Mutating a nanobody against a thioredoxin family protein

The target is a thioredoxin family protein from an uncultured Sneathia species, and the sequence used here may be just one domain of it.

Target sequence: MKKVLLIALLNMLAFSQVTYCKIIEYNKGNDTVELYKTLTQNKKIIVEFYSPTCEPCKRMSVTLNEIQDKIKYDIIKINYRKYNNISELYDINSVPRIIVFENGKPTKQIRGAWDNKYLIENLK

The site spans helical residues from T32 to Q41 and from E88 to Y90, the loop residue D91, and a stretch of strand and loop from I99 to Q109. The binder is a 125-residue nanobody that meets it with three loops, CDR1, CDR2 and CDR3.

Starting binder: QVQLVESGGGVVQTGDSLMLSCTVSGHTLSYLSVGWFRQTPRKQREFVAAIGSFDDETIYGNSVKGRFTVSRDNAKNMVYLRMNSLKPEDTAVYFCAVVVLTFSTTPRPSNVLYWGQGTQVTVSS

Modelled complex:
């Protein structure tokens, strides 16, 4: 009885952590093979291109942190000026920009900063 | 490191068919979107065709649509371009390329991750 309840509680906690998205700062340089491998090995993953000096990007960063527990796909953040070869490869000329990748293919993009409700609906 | 090696180029006559092959190594082919570009002297590389990772969605340039077919065999790490109804205007060096697909409808050379060395196709009158 108590062991079964404890196992059920641990499974519930593990499930909550599995649905909790991770927000990951990209740091692998212009090595496009590792990024492409990550994008193609995930059924769905979110990439946000940003700049540290971009005011709408700062608002988006706050919003993404606030809704993190409502999004079940990991988010990779890429400084679009620091990694300019990646930005050029994906045609990123303005930020913030979100691209949703499914099996390595871009399927949706979001331009500009948006509020909690919009991002939850479009990134769920 | 991804490497692309084209083969199957040659000299053919107007109206002929030809199939180009591209051997892809250094990565699992099913993870890659792979395409073909072509170049004539003094011109920029022109997009020909591409096939997407996993779902095999295909994209064709306007000048070859209906005549060319791109396909792949993931088990053999091969990508193919079948070229039917060839015209003198199809004379070019053909490059296999790993391409990043974007929201634009036609991939450009700036969307290419890796280029092959090219194979010559010559279509005589």
């Amino acid at each position: 009885m108590k062991k079964v309840l404890l196992i059920a509680l641990l499974n519930m906690l593990a499930f909550s952590q599995v649905t909790y998205c991770k927000i990951i700062e990209y740091n692998k340089g212009n090595d496009t093979v590792e990024l492409y491998k990550t994008l193609t090995q995930n059924k769905k993953i979110i990439v946000e291109f940003y700049s540290p000096t971009c005011e709408p990007c700062k608002r988006m960063s706050v919003t993404l942190n606030e809704i993190q527990d409502k999004i079940k796909y990991d988010i990779i953040k890429i400084n679009y000026r620091k990694y300019n070869n990646i930005s050029e490869l994906y045609d990123i000329n303005s930020v913030p920009r979100i691209i949703v990748f499914e099996n390595g293919k871009p399927t949706k993009q979001i331009r500009g900063a948006w509020d909690n409700k919009y991002l939850i609906e479009n990134l769920k | 490191q991804v490497q692309l090696v084209e083969s199957g180029g040659g000299v053919v006559q107007t109206g002929d068919s030809l199939m180009l092959s591209c051997t892809v190594s250094g990565h699992t082919l099913s993870y890659l979107s792979v395409g073909w570009f072509r170049q004539t002297p003094r011109k920029q590389r022109e997009f020909v065709a591409a096939i997407g990772s996993f779902d095999d969605e295909t994209i064709y340039g306007n000048s070859v649509k209906g005549r060319f077919t791109v396909s792949r065999d993931n088990a053999k790490n091969m990508v193919y371009l079948r070229m039917n109804s060839l015209k003198p205007e199809d004379t070019a060096v053909y490059f296999c390329a790993v391409v990043v697909l974007t929201f634009s409808t036609t991939p450009r050379p700036s969307n290419v991750l890796y280029w092959g060395q090219g194979t010559q196709v010559t279509v005589s009158s």

Numbering is sequential along each chain, not by an antibody scheme. All structures and binding changes here are computed predictions, not measurements. Each round mutates the reference, meaning the best binder so far.

Round 1 applies H27E to CDR1, and predicted binding goes up. The histidine only grazes target V33 and K37, while the glutamate grazes K37 and Q41. A negative charge near the lysine plausibly helps, although no salt bridge appears at this stage. This variant becomes the reference.

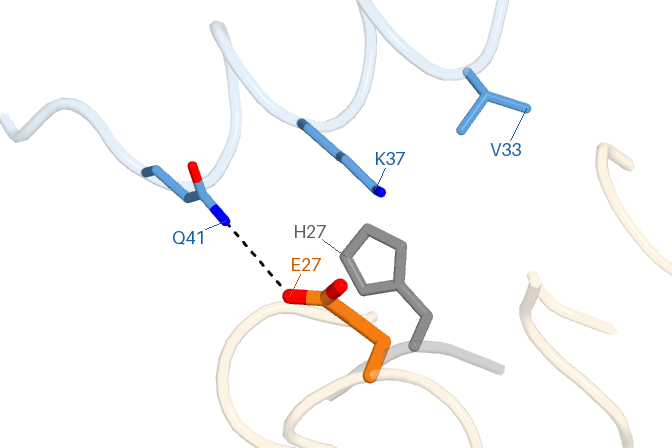
H27E beside target V33, K37 and Q41, with the old side chain in gray, the new one in orange and target residues in blue. Here and below, any dashes link polar atoms that lie close in one sampled model; some don't hold up in repeat predictions, and the text doesn't count them.

Round 2 combines E27T with F103M in CDR3, and next to the reference this variant is predicted to bind worse. Threonine 27 has no lasting contact with the target. The binder's F103 lies against target I99, P106, T107, K108 and Q109, whereas methionine keeps only P106 and Q109. Either loss could be responsible, and neither mutation is kept.

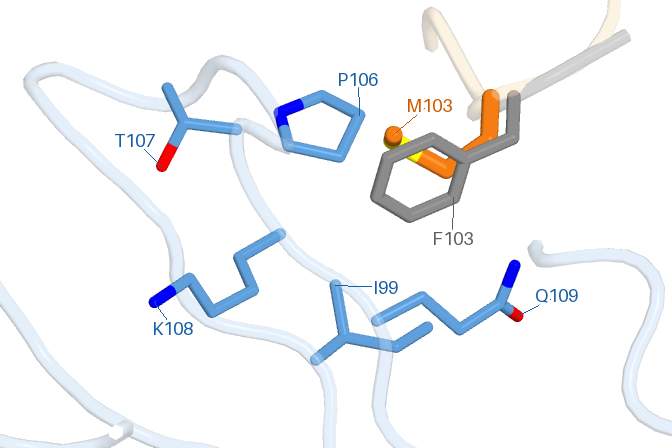
F103M with target I99 and P106 through Q109.

In round 3, V99I and S110L, both in CDR3, seem to hurt predicted binding. Binder residue 99 just brushes target Y36 either way. Leucine 110 rests against target E88, which serine hardly reaches, but the binder's N111 loses its hydrogen bonds to D91 and the L89 backbone. That may be a poor trade, and the pair is dropped.

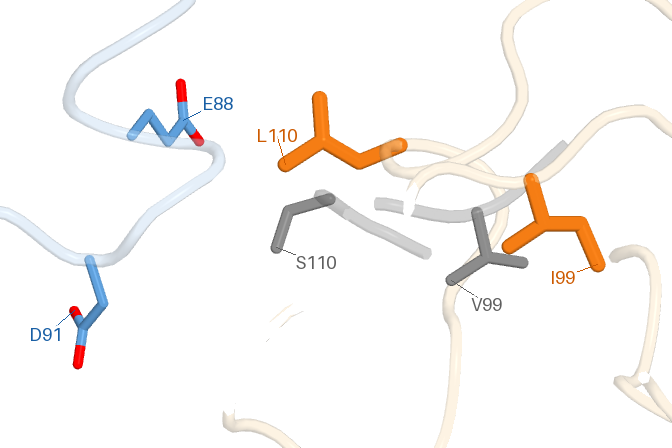
S110L and V99I with target E88 and D91.

Round 4 tries F103S, which in comparison to the reference shows a large loss of predicted affinity. No reliable bound structure emerges, so there are no new contacts to read. Serine is probably too small and polar to replace a ring that covers the target's I99 and P106 through Q109. The phenylalanine stays.

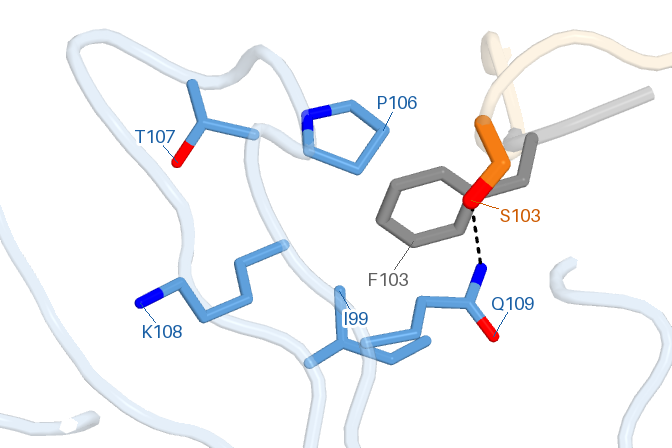
F103S with target I99 and P106 through Q109.

If S33T is applied to CDR1, as in round 5, binding is predicted to rise. Both residues make the same backbone hydrogen bond to target Y36, so the contacts do not explain the gain. Threonine's branched side chain may steady the loop. The reference now carries H27E and S33T.

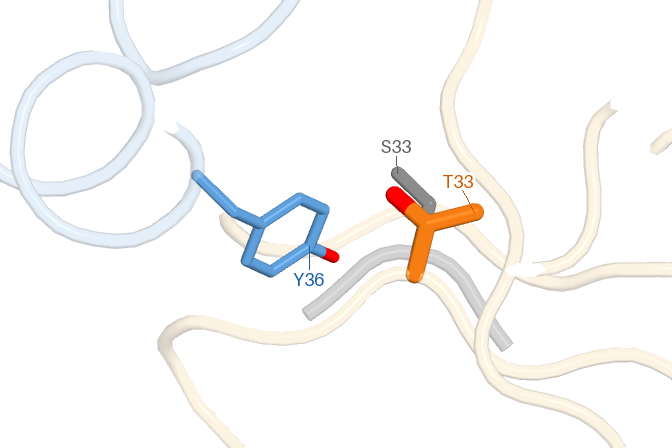
S33T beside target Y36.

Round 6 makes S53N in CDR2, and the variant is predicted to bind about as well as the reference. Serine 53 hydrogen-bonds to the backbone of target N103 in the starting design, but hardly reaches it in the current reference. The longer asparagine restores that bond without a clear benefit, so the reference is unchanged.

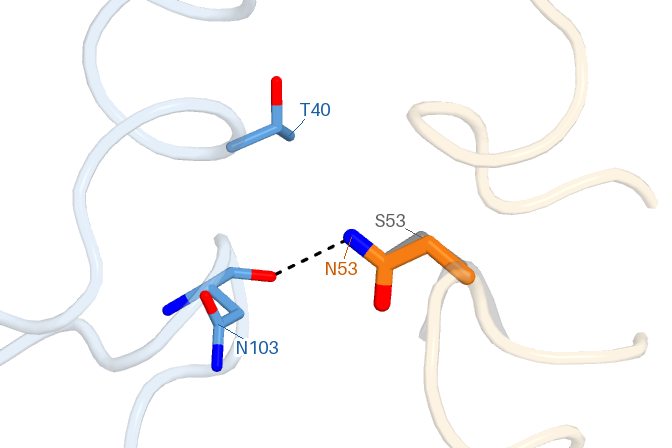
S53N with target T40 and N103.

In round 7, the CDR3 pair N111Y and L113I seems to hurt badly in the prediction. Tyrosine 111 leans on target L89 but gives up the asparagine's hydrogen bonds to the L89 backbone and D91. Isoleucine 113 only skims Y36, where leucine sits snugly. Binder T102 and R108 also lose their hold on D91, suggesting that the polar contacts there depend on each other. Both mutations are discarded.

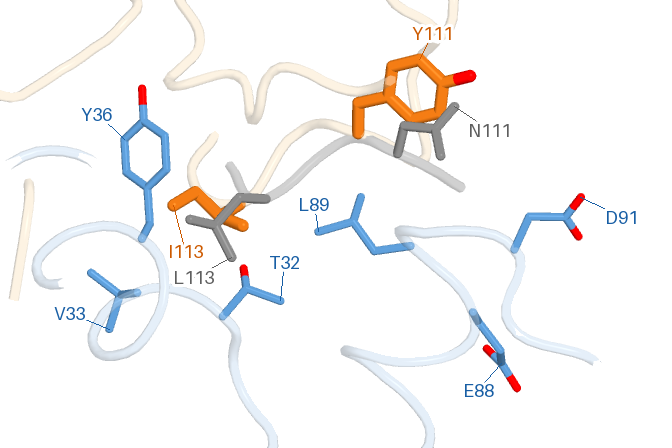
L113I and N111Y with target T32, V33, Y36, E88, L89 and D91.

Round 8 pairs V99H with Y114R in CDR3, and predicted affinity falls relative to the reference. Residue 99 remains at the fringe of target Y36, and arginine 114 loses the tyrosine's packing against V33. Binder T33 and L113 gain contacts, but V98 loses its packing with Y36 and T102 with D91. With changes this scattered, neither mutation can be singled out, and neither is kept.

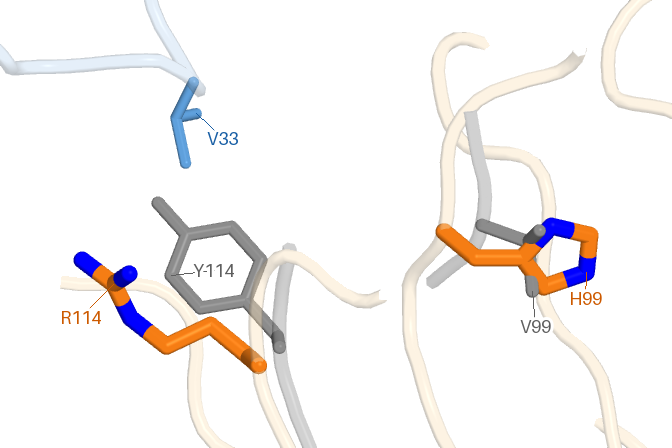
Y114R and V99H with target V33.

With Y31I applied to CDR1 in round 9, predicted binding stays flat. Tyrosine rests against target Q41, while isoleucine rests against K37, one helical turn away. One contact apparently substitutes for the other, and the reference stands.

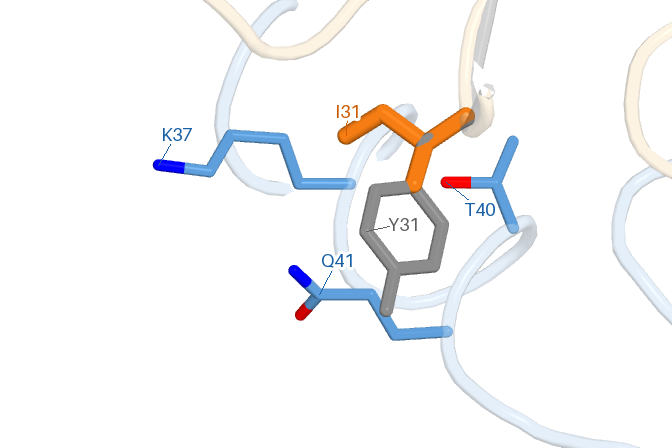
Y31I with target K37, T40 and Q41.

Round 10 tests N111D alone, and this variant is predicted to bind worse than the reference. Aspartate is nearly the same shape as asparagine, but it cannot donate side-chain hydrogen bonds and probably repels target D91. Both bonds from position 111 vanish, and binder T102 and R108 again let go of D91, as they do with tyrosine here. A new backbone hydrogen bond between binder Y31 and target T40 does not make up for this, so asparagine stays.

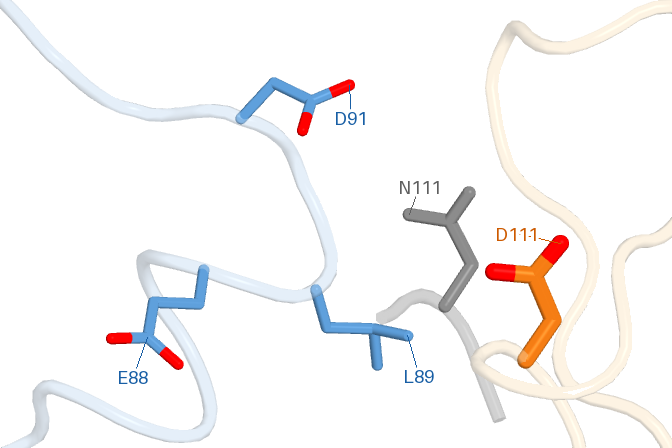
N111D with target E88, L89 and D91.

In round 11, V100F with F103Y seems to hurt predicted binding severely. In the reference, binder V100 nestles against target Y36, L89 and Y90, and F103 covers the strand patch. The variant has no dependable placement on the target. A ring at 100 may be too bulky, or a hydroxyl at 103 may be unwelcome, but the round cannot separate the two. Both are dropped.

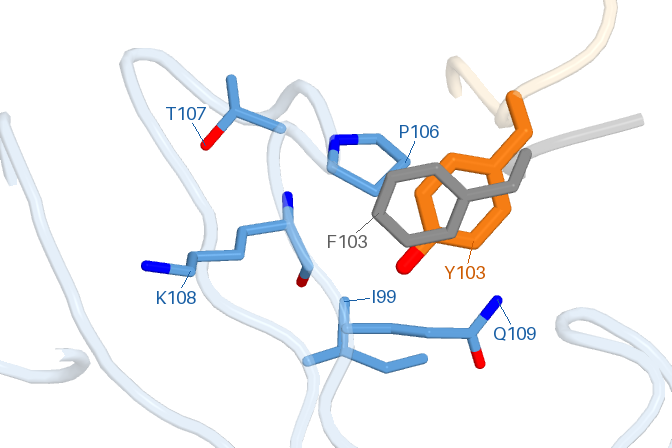
F103Y with target I99 and P106 through Q109.

Round 12 combines S53N with Y114I and shows a gain in predicted affinity over the reference. Asparagine 53 again bonds to the backbone of target N103. Isoleucine 114 makes less contact with V33 than tyrosine does, but neighboring L113 now settles against target T32 and V33, and binder Y31 gains a backbone hydrogen bond to T40. Since S53N alone is neutral on the same reference, Y114I appears to make the difference, alone or in partnership, perhaps by giving L113 room. Both are carried forward.

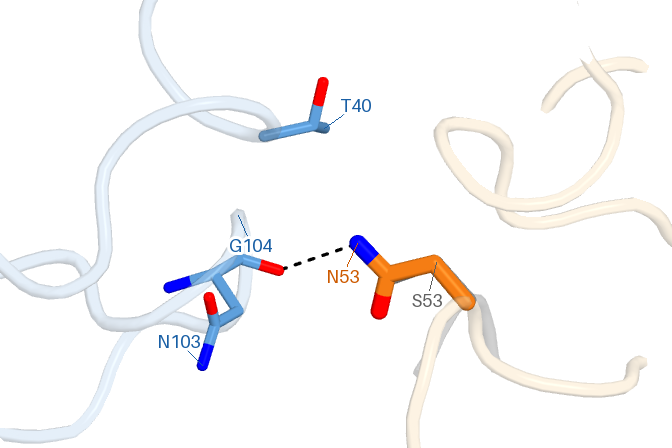
S53N with target T40, N103 and G104.

If Y31I and the CDR2 mutation G52L are applied together, as in round 13, binding is expected to go up. Isoleucine 31 keeps the tyrosine's contacts with target T40 and Q41 and adds K37. Leucine 52 just reaches target K105, where glycine has no stable contact. Binder L101 now also lies against K105, and N53 against T40. Nonpolar side chains can suit the hydrocarbon stem of a lysine, which may explain the gain. Y31I alone is neutral on an earlier reference and G52L is untested alone, so the credit stays with the pair, which joins the reference.

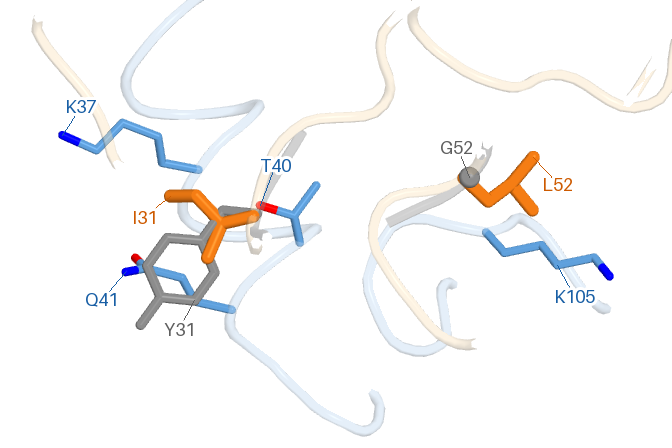
Y31I and G52L with target K37, T40, Q41 and K105.

Round 14 makes F54S in CDR2, and next to the reference the variant is predicted to bind about equally well. Both side chains lie against target N103, so the ring seems dispensable here. With no gain, the mutation is not adopted.

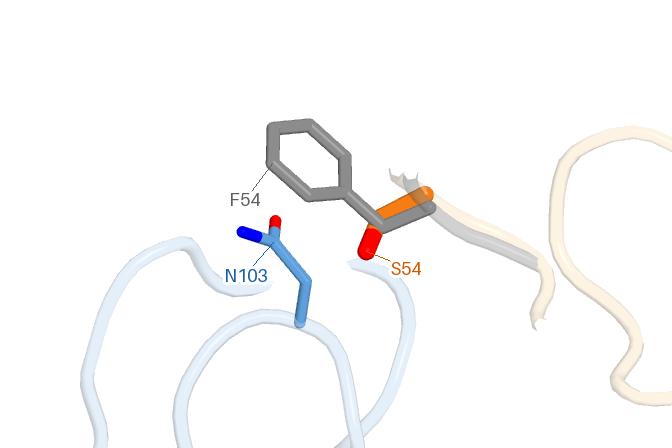
F54S beside target N103.

In round 15, E27K with the CDR3 mutation R108Y seems to do heavy damage to predicted binding. In the current reference, binder E27 forms a salt bridge with target K37, and R108 forms one with D91. Neither replacement holds any contact, and binder T102 also loses Y90 and D91. Removing two charge pairs, and bringing like charges together at one, is a likely cause, though the shares are unknown. The reference stands.

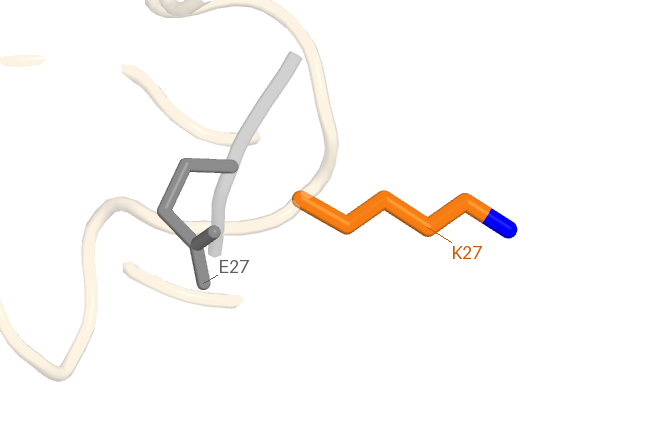
E27K, with the old binder laid onto the new pose and no target residue close enough to draw.

Round 16 puts T102L and S110E into CDR3, and predicted affinity drops far below the reference. Leucine 102 still lies against target Y90 and D91 but lacks the hydroxyl that bonds to D91. Glutamate 110 makes only slight contact and brings a negative charge near target E88. Binder I114 gains packing with V33, but I31 loses K37, T40 and Q41, suggesting that the whole binder shifts. Neither mutation is kept.

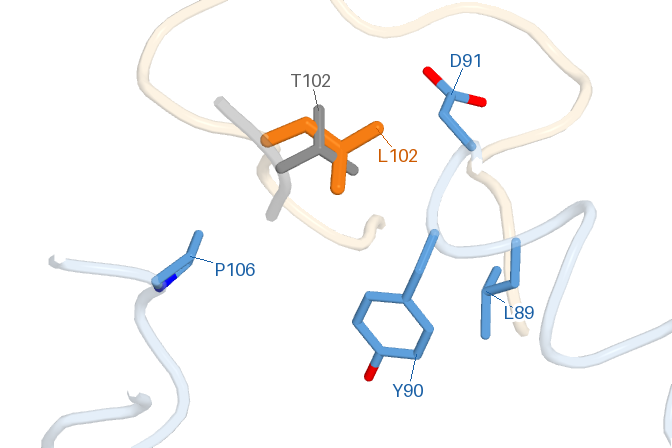
T102L with target L89, Y90, D91 and P106.

With F103H applied in round 17, predicted binding goes down. Histidine keeps target K108 and Q109 but loses I99, P106 and T107. Its smaller, more polar ring probably covers this patch less well, so phenylalanine stays.

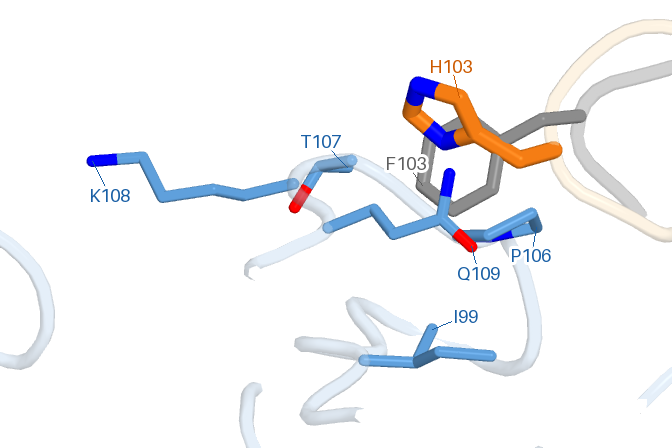
F103H with target I99 and P106 through Q109.

The best design overall is the reference from round 13, carrying H27E, Y31I, S33T, G52L, S53N and Y114I. Its interface is modelled with confidence, and it is predicted to bind far better than the starting nanobody.

Final binder: QVQLVESGGGVVQTGDSLMLSCTVSGETLSILTVGWFRQTPRKQREFVAAILNFDDETIYGNSVKGRFTVSRDNAKNMVYLRMNSLKPEDTAVYFCAVVVLTFSTTPRPSNVLIWGQGTQVTVSS

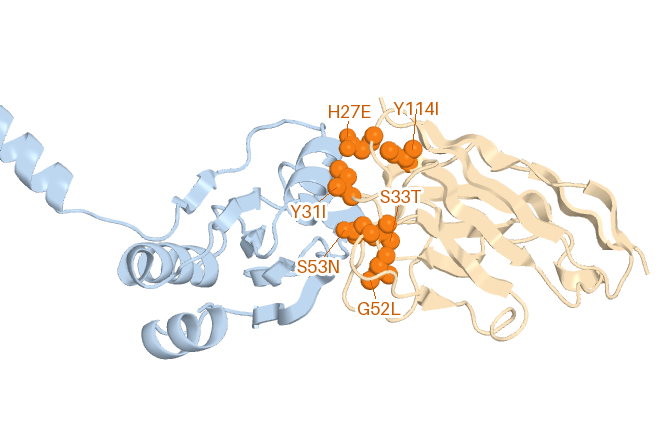
The whole final complex, with the target in pale blue, the binder in pale orange and side chains that differ from the start as orange spheres.

For this target, the predictions favor phenylalanine at binder position 103, covering target I99 and P106 through Q109. Around target D91 they favor hydrogen-bond donors and a positive charge, supplied by binder T102, N111 and R108. Target Y36 and its neighbors are met by aliphatic side chains at binder 32, 98, 100 and 113, though these are not tested singly. The predictions also favor glutamate at 27 facing target K37, threonine at 33, and the combinations N53 with I114 and I31 with L52, while binder E57 pairs with target K105. Position 54 tolerates a small residue. They disfavor smaller or more polar residues at 103, an acid at 111, and combinations that remove the salt bridges, add bulk at 100 or disturb the hydrogen bonds around D91.